# Side-chain changes in a minibinder against a Sel1 repeat protein

One phenylalanine stood apart on the target surface: it lay in a loop, whereas every other aromatic residue of the binding site belonged to a helix. The target was a Sel1 repeat family protein from the SAR116 cluster, possibly a single domain of it, and the binder was a 65-residue minibinder. All structures and binding outcomes described here were predicted computationally, and none was measured.

Target sequence: MYREGKGVSKDYKAAVKRFNLSAAQGNAVAQYHLGVAYSFGLGVVPDYEIALKWYLKSAEHGNAFAQHHLSLLYYFGNGVPEDKKYAYMWAYLASLSGFEMAEQLRQVLTEQMTASQIDEALLLTKECKDRNFNGC

Starting binder sequence: MEKREEREIIVFLDAVEIRLNAIKEAIRAMLREGGGDDKELEKKLEKIIDKALKEVRKIKKELKQ

Predicted structure:
């Protein structure tokens, strides 16, 4: 049952509107929060495909939390098909900021991937870094 | 196989932990942006999330031993 005017849902919807304005101006933290909002349905209908798009924008600004969330979406196949190469790339990039859980995921992926797949993922990682995370 | 399963469970629990922290931070940010400072609701939600985090960390510690 909806409660307009006084409910937590109204507060979250208002926050999403304000985050959208800030995210449109390129604020990586606001973009990250929109990714979280769509992942969990905070003020929006949950949608992992939309969450992925916002996490990607934030990750392209170097947000390591967004990079690690992307690695998890690819690892588990949430909103995108499972893809170990992209999970590896985003986990590696997040781990460069000292994010220990991302390095742990990268190491697990090394055990699950062939040498050829790892070489492909490392090339993707290098290309992404060379582009300053743009277009990854 | 048993070691592989333990590592995958730890990765899953890490994912749960980062997501719980992300929800906690998002709830804080959204309550402040969305219309005010509802400290009682924020405090209640944070307690629930912190209890879940404690259990996740406990299980992770037991699996790593």
């Amino acid at each position: 049952m909806y409660r307009e005017g006084k409910g937590v849902s109204k507060d979250y919807k208002a926050a999403v509107k304000r985050f959208n304005l800030s995210a449109a101006q390129g604020n990586a933290v606001a973009q990250y929060h929109l990714g979280v909002a769509y992942s969990f349905g905070l003020g929006v209908v949950p949608d992992y495909e939309i969450a992925l798009k916002w996490y990607l924008k934030s990750a392209e600004h170097g947000n390591a939390f967004a990079q690690h969330h992307l690695s998890l979406l690819y690892y588990f196949g949430n909103g995108v098909p499972e893809d170990k190469k992209y999970a590896y790339m985003w986990a590696y990039l997040a781990s460069l900021s000292g994010f220990e859980m991302a390095e742990q995921l990268r190491q697990v992926l090394t055990e699950q991937m062939t040498a050829s797949q790892i070489d492909e993922a490392l090339l993707l990682t290098k290309e992404c870094k060379d582009r300053n995370f743009n277009g990854c | 196989m048993e070691k592989r399963e333990e590592r995958e469970i730890i990765v899953f629990l890490d994912a749960v932990e980062i997501r719980l922290n992300a929800i906690k931070e998002a709830i804080r940010a959204m309550l402040r942006e969305g219309g005010g400072d509802d400290k009682e609701l924020e405090k209640k939600l944070e307690k629930i999330i912190d209890k879940a985090l404690k259990e996740v960390r406990k299980i992770k510690k037991e699996l790593k031993q």

The starting binder lay against the target mainly through its first helix, which held every position changed below. The early turns of this helix met target Val108, Glu111 and Gln112. Its middle covered target Leu72, Phe76, Met101 and the loop residue Phe99, and its far end reached target Tyr12, Ala15 and Phe19. Each design made a single change to the best design so far.

## Glu25 to Asp

The Glu25 to Asp design was predicted to preserve affinity and was not carried forward. Binder Glu25 only grazed target His33, as did the shorter aspartate, while binder Ile18 picked up a contact with target His69. With the charge kept and little packing to lose, side-chain length appeared to matter little here.

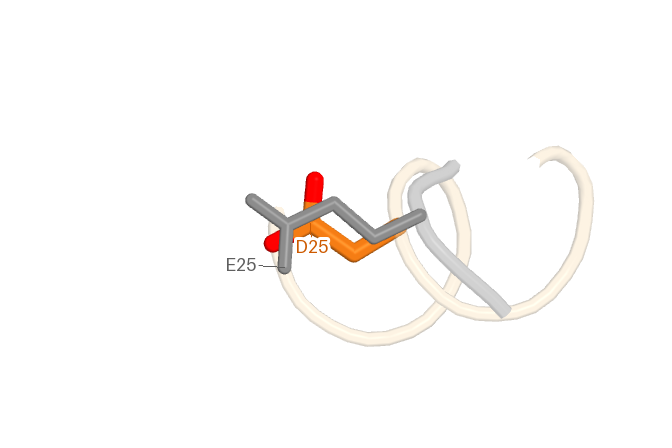
Glu25 to Asp, with the old side chain in gray and the new one in orange; target residues, blue in the close-ups, are too distant to be drawn here. These views use one predicted model apiece and draw its polar contacts as dashes; a bond that most other predictions lack is treated as absent in the text.

## Glu8 to Leu

Glu8 to Leu was evaluated for its effect on binding, and the prediction was unfavorable. Binder Glu8 had formed a hydrogen bond with target Gln112, which a leucine side chain cannot do. Losing this polar partner may have contributed, but the variant could not be placed reliably on the target, so its contacts offered no explanation. Glu8 was retained.

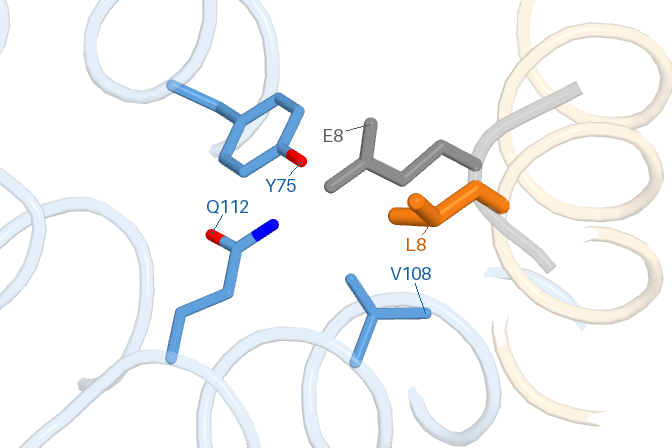
Glu8 to Leu, shown with target Tyr75, Val108 and Gln112.

## Arg7 to Lys

The binder with Arg7 changed to Lys was expected to bind about as tightly as the best design so far. Arginine had both packed against target Glu111 and formed a salt bridge with it. Lysine, also positively charged, kept only the salt bridge, suggesting that the packing added little. Arg7 stayed in place.

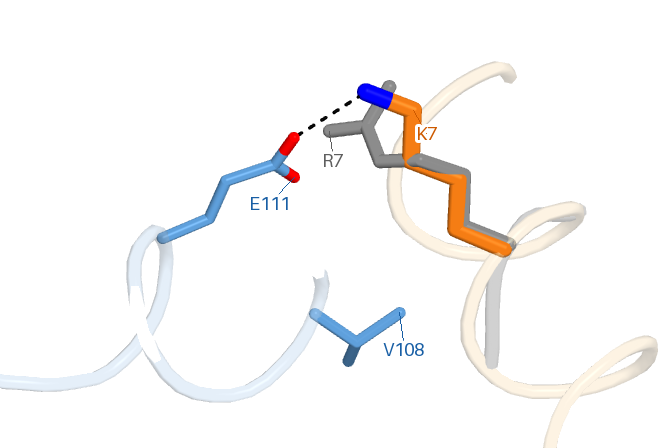
Arg7 to Lys, shown with target Val108 and Glu111.

## Met30 to Ile

Met30 to Ile was predicted to lower affinity and was set aside. Binder Met30 had nestled among target Tyr12, Ala15, Phe19 and Leu42. Isoleucine kept Tyr12 and Ala15 and touched target Asp11, but no longer reached Phe19 or Leu42.

Elsewhere, binder Glu17, Arg19 and Ala26 lost their respective contacts with target Met101, Asn78 and Val36, although binder Ile18 gained target His69 and binder Glu33 gained target Arg18. The shorter, branched side chain probably could not follow methionine into this hydrophobic recess.

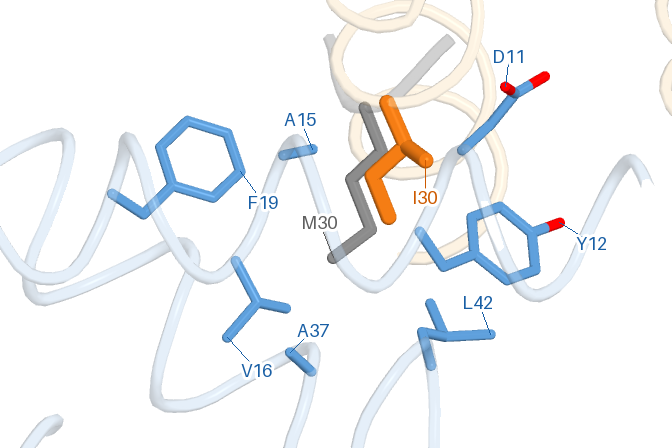
Met30 to Ile, shown with target Asp11, Tyr12, Ala15, Val16, Phe19, Ala37 and Leu42.

## Gly34 to Val

For Gly34 to Val, the computed effect on binding was strongly favorable, and this became the best design so far. Binder Gly34, at the end of the first helix, had only brushed target Asp11, Ala14 and Ala15. Valine packed against all of them. Binder Glu33 also settled against target Arg18, and Glu42 of the binder formed a hydrogen bond with target Tyr12.

Alanines leave a shallow, nonpolar surface that glycine has no side chain to cover. Valine probably supplied the missing bulk, and may also have restrained a flexible stretch of backbone.

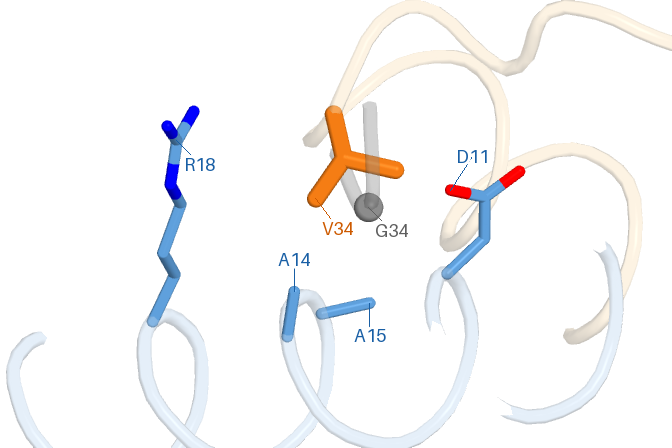
Gly34 to Val, shown with target Asp11, Ala14, Ala15 and Arg18.

## Ala15 to Val

With its Ala15 changed to Val, the binder was expected to bind far less tightly than the best design so far. The alanine had sat against target Leu72 and Phe76. Valine kept Phe76 but exchanged Leu72 for target Tyr75, while binder Ile18 gained target Leu72 and Met101.

Farther along the helix, binder Ala29 lost target His33, binder Glu33 lost target Ala15, and binder Val34 lost target Ala14. These distant losses suggested that extra bulk at a tight spot had shifted the whole helix. The alanine was kept.

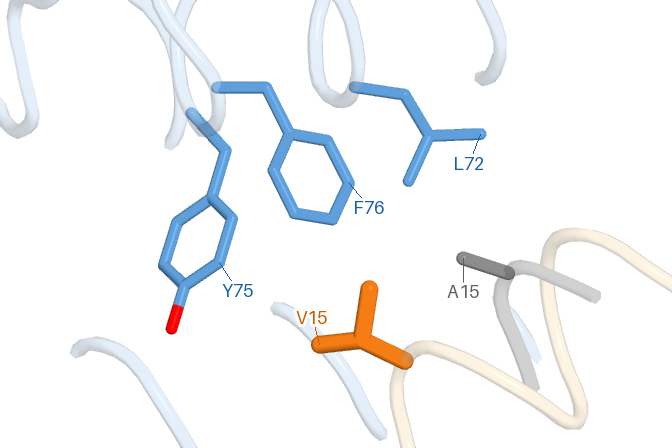
Binder Ala15 to Val, shown with target Leu72, Tyr75 and Phe76.

## Ala22 to Pro

Ala22 to Pro was predicted to lower affinity sharply and was dropped. Binder Ala22 had rested on target Val36, midway along the interface. The variant yielded no dependable bound structure, so its contacts were unknown. Proline lacks the backbone amide hydrogen needed for helical hydrogen bonding, making distortion of the binding helix a likely cause.

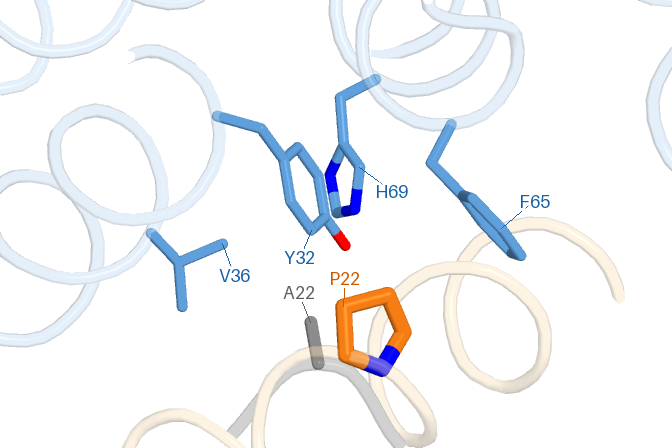
Ala22 to Pro, with the variant laid onto the earlier design's pose beside target Tyr32, Val36, Phe65 and His69.

## Ile18 to Phe

Ile18 to Phe was assessed for its effect on binding, and the prediction was favorable. It joined Val34 in the best design so far. Binder Ile18 had contacted target His68, His69 and Phe99. Phenylalanine kept these and extended to target Phe65, Leu72 and Met101.

A broad, flat ring plausibly filled this pocket of aromatic and nonpolar side chains more completely. Elsewhere, binder Leu31 packed against target Tyr12, while the hydrogen bond from binder Glu42 to that tyrosine disappeared.

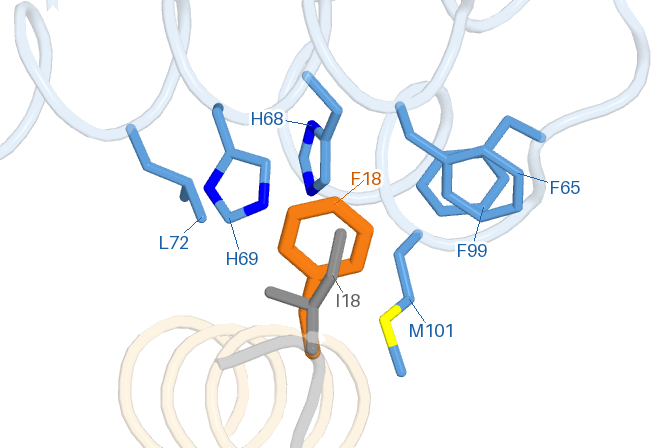
Ile18 to Phe, shown with target Phe65, His68, His69, Leu72, Phe99 and Met101.

## Ile27 to Leu

The binder carrying Ile27 to Leu was expected to bind about as well as the best design so far. Binder Ile27 had touched target Tyr12, and leucine touched both Tyr12 and target Leu42. The added contact brought no evident benefit, so either hydrophobic isomer seemed adequate. Ile27 was retained.

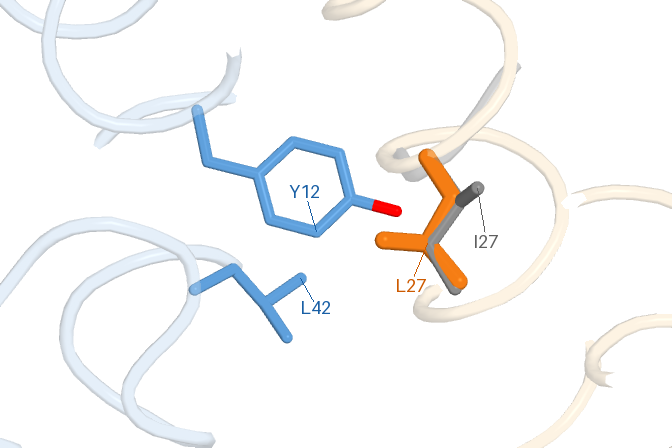
Ile27 to Leu, shown with target Tyr12 and Leu42.

## Ala29 to Lys

Ala29 to Lys was computed to weaken binding and was not adopted. Binder Ala29 had packed against target His33. Lysine kept that contact and reached target Phe19, but binder Ile27 lost its contact with target Tyr12. A long, charged side chain may have fitted poorly against these rings and disturbed the neighboring packing.

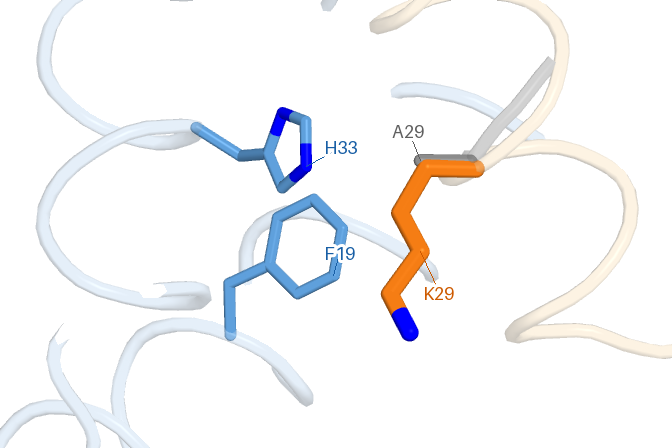
Ala29 to Lys, shown with target Phe19 and His33.

## Ala29 to Pro

For Ala29 to Pro, the predicted effect on binding was strongly unfavorable, and alanine again remained. Where alanine had rested on target His33, proline made only glancing contact with His33 and target Phe19. Binder Asp14, Ala26 and Ile27 also lost their respective contacts with target Met101, Val36 and Tyr12.

Such widespread losses were consistent with a distorted helix. Together with the lysine result, they suggested that this position suited a small, helix-forming residue.

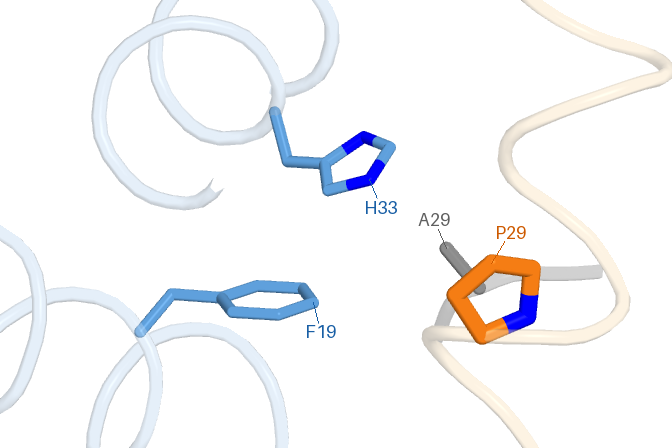
Ala29 to Pro, shown with target Phe19 and His33.

## Phe18 to Met

The binder with Phe18 changed to Met was expected to bind less tightly than the best design so far. Methionine still touched target Phe65, His68, His69, Leu72 and Phe99, but missed target Met101. Binder Arg19 lost its hydrogen bond to target Asn78, while binder Glu8 bonded to target Gln112 and binder Ile10 touched target Gln104.

Methionine and isoleucine were thus both predicted to be inferior here, suggesting that the pocket preferred the size and rigidity of a ring. Phe18 was kept.

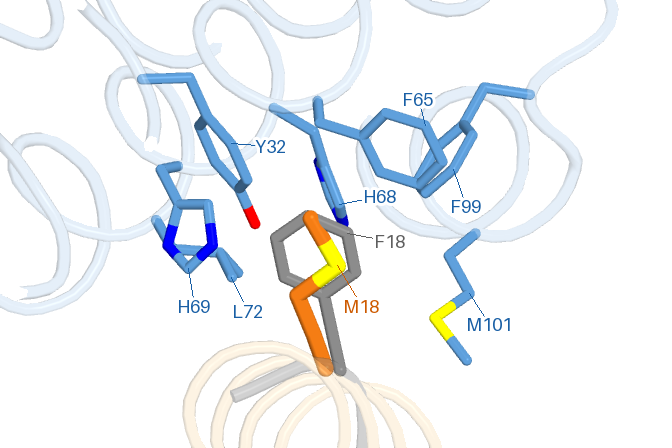
Phe18 to Met, shown with target Tyr32, Phe65, His68, His69, Leu72, Phe99 and Met101.

## Arg19 to Asn

Arg19 to Asn was predicted to leave affinity about unchanged and was not carried forward. Binder Arg19 had packed against target Phe40 and formed a hydrogen bond with Asn78 in a target loop. The shorter, neutral asparagine kept only the packing. Neither the charge nor the hydrogen bond therefore appeared essential.

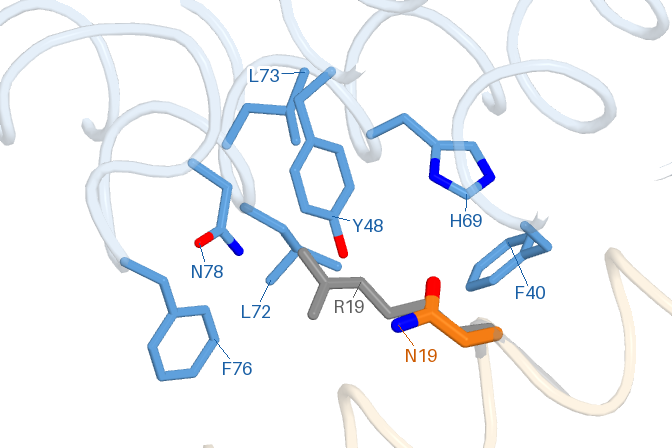
Arg19 to Asn, shown with target Phe40, Tyr48, His69, Leu72, Leu73, Phe76 and Asn78.

## Met30 to Glu

Met30 to Glu was evaluated, and its computed effect on binding was strongly unfavorable. In the best design so far, binder Met30 contacted target Tyr12, Ala15, Phe19, Ala37 and Leu42. Glutamate retained only Tyr12 and Ala15. Binder Ala26 also lost target Val36, and binder Ile27 and Leu31 both lost target Tyr12.

Burying a carboxylate in a nonpolar recess is costly, which probably contributed to the decline. Since isoleucine had also fallen short, the site appeared to need both reach and hydrophobicity. Met30 remained.

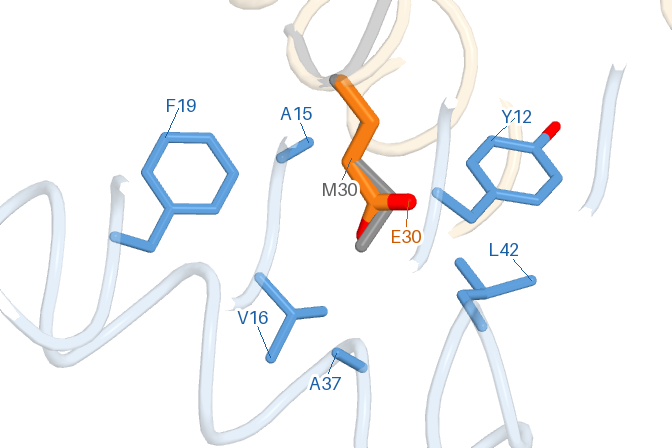
Met30 to Glu, shown with target Tyr12, Ala15, Val16, Phe19, Ala37 and Leu42.

## Glu33 to Asp

With Glu33 changed to Asp, the binder was expected to bind about as tightly as the best design so far. Binder Glu33 had lain against target Ala15, Arg18 and Phe19, whereas the shorter aspartate made no lasting contact. Binder Val34 also lost target Ala14 and Ala15.

The contacts did not explain why these losses were tolerated, and they cautioned against attributing the benefit of Val34 to packing alone. Glu33 was retained.

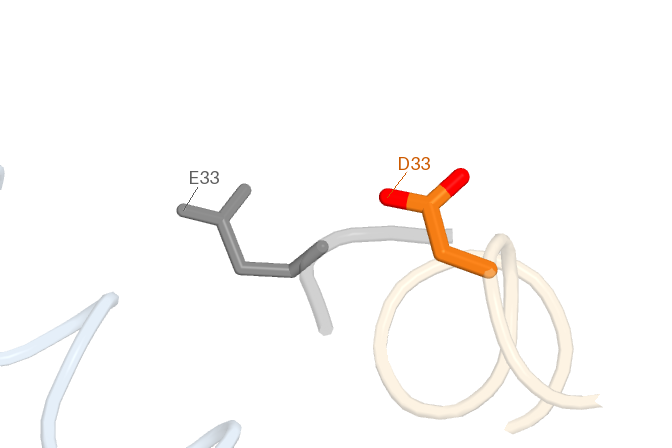
Glu33 to Asp, with the old binder laid onto the new pose and no target residue close enough to be drawn.

## Arg7 to Glu

Arg7 to Glu was predicted to preserve affinity and was not adopted. The change replaced the packing and salt bridge between binder Arg7 and target Glu111 with a close approach of like charges. Because lysine and glutamate were both tolerated, this pairing probably contributed little, perhaps because water screened it near the end of the helix.

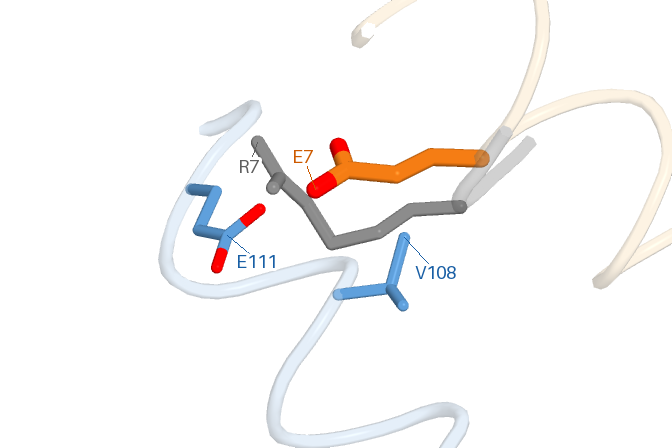
Arg7 to Glu, shown with target Val108 and Glu111.

## Glu17 to Gly

For Glu17 to Gly, the predicted effect on binding was neutral, and Glu17 stayed. The glutamate had packed against target Met101, while glycine made no persistent contact. Binder Glu8 regained its hydrogen bond to target Gln112. The side chain at position 17 appeared dispensable, possibly because binder Asp14 and Phe18 also covered Met101.

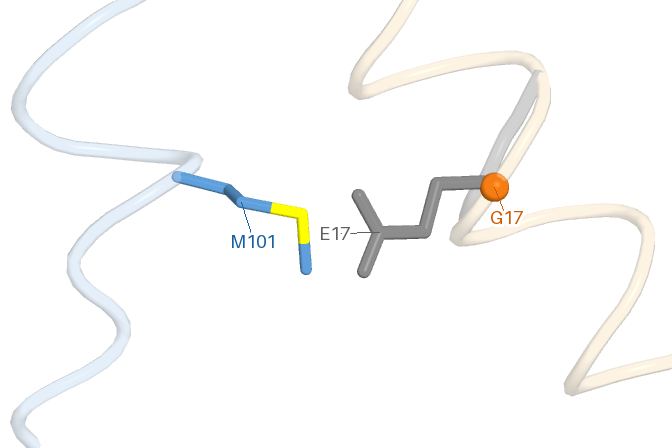
Glu17 to Gly, shown with target Met101.

## The final design

The best design overall carried Gly34 to Val and Ile18 to Phe. It was predicted to bind far better than the starting binder, and its interface was modelled with confidence.

Final binder sequence: MEKREEREIIVFLDAVEFRLNAIKEAIRAMLREVGGDDKELEKKLEKIIDKALKEVRKIKKELKQ

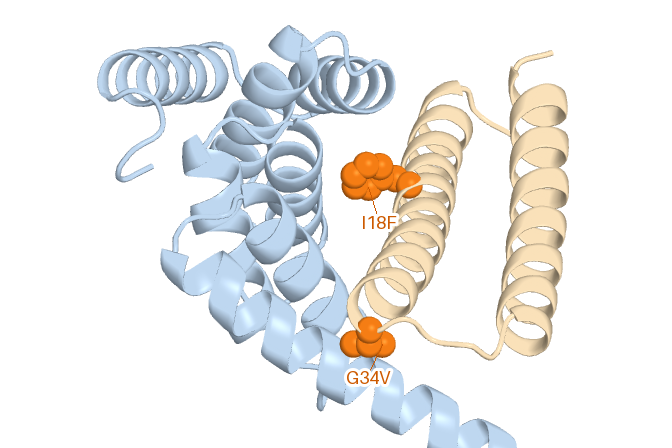
The final complex, with the target in pale blue, the binder in pale orange and the side chains that differ from the start as orange spheres.

## What the predictions favor for this target

The predictions favored an unbroken helix with well-fitted nonpolar side chains at binder positions 18, 30 and 34. Position 18 did best with an aromatic ring in the pocket formed by target Phe65, His68, His69, Leu72, Phe99 and Met101. Position 30 did best with a long, unbranched methionine reaching target Phe19 and Leu42. At position 34, beside target Asp11, Ala14 and Ala15, valine was strongly preferred to glycine.

Between these anchors, alanine was favored at binder positions 15, 22 and 29, facing target Leu72 and Phe76, Val36, and His33 respectively. Binder Val11, Phe12 and Ile23 provided further hydrophobic contacts but were not varied. Glutamate was preferred to leucine at position 8, although its hydrogen bond to target Gln112 came and went and was absent from the final model. Binder positions 7, 17, 19, 25, 27 and 33 tolerated the changes tried, without predicted gain.

The predictions argued against proline within the binding helix, added bulk at position 15, a long charged side chain at position 29, and a branched or acidic replacement for Met30.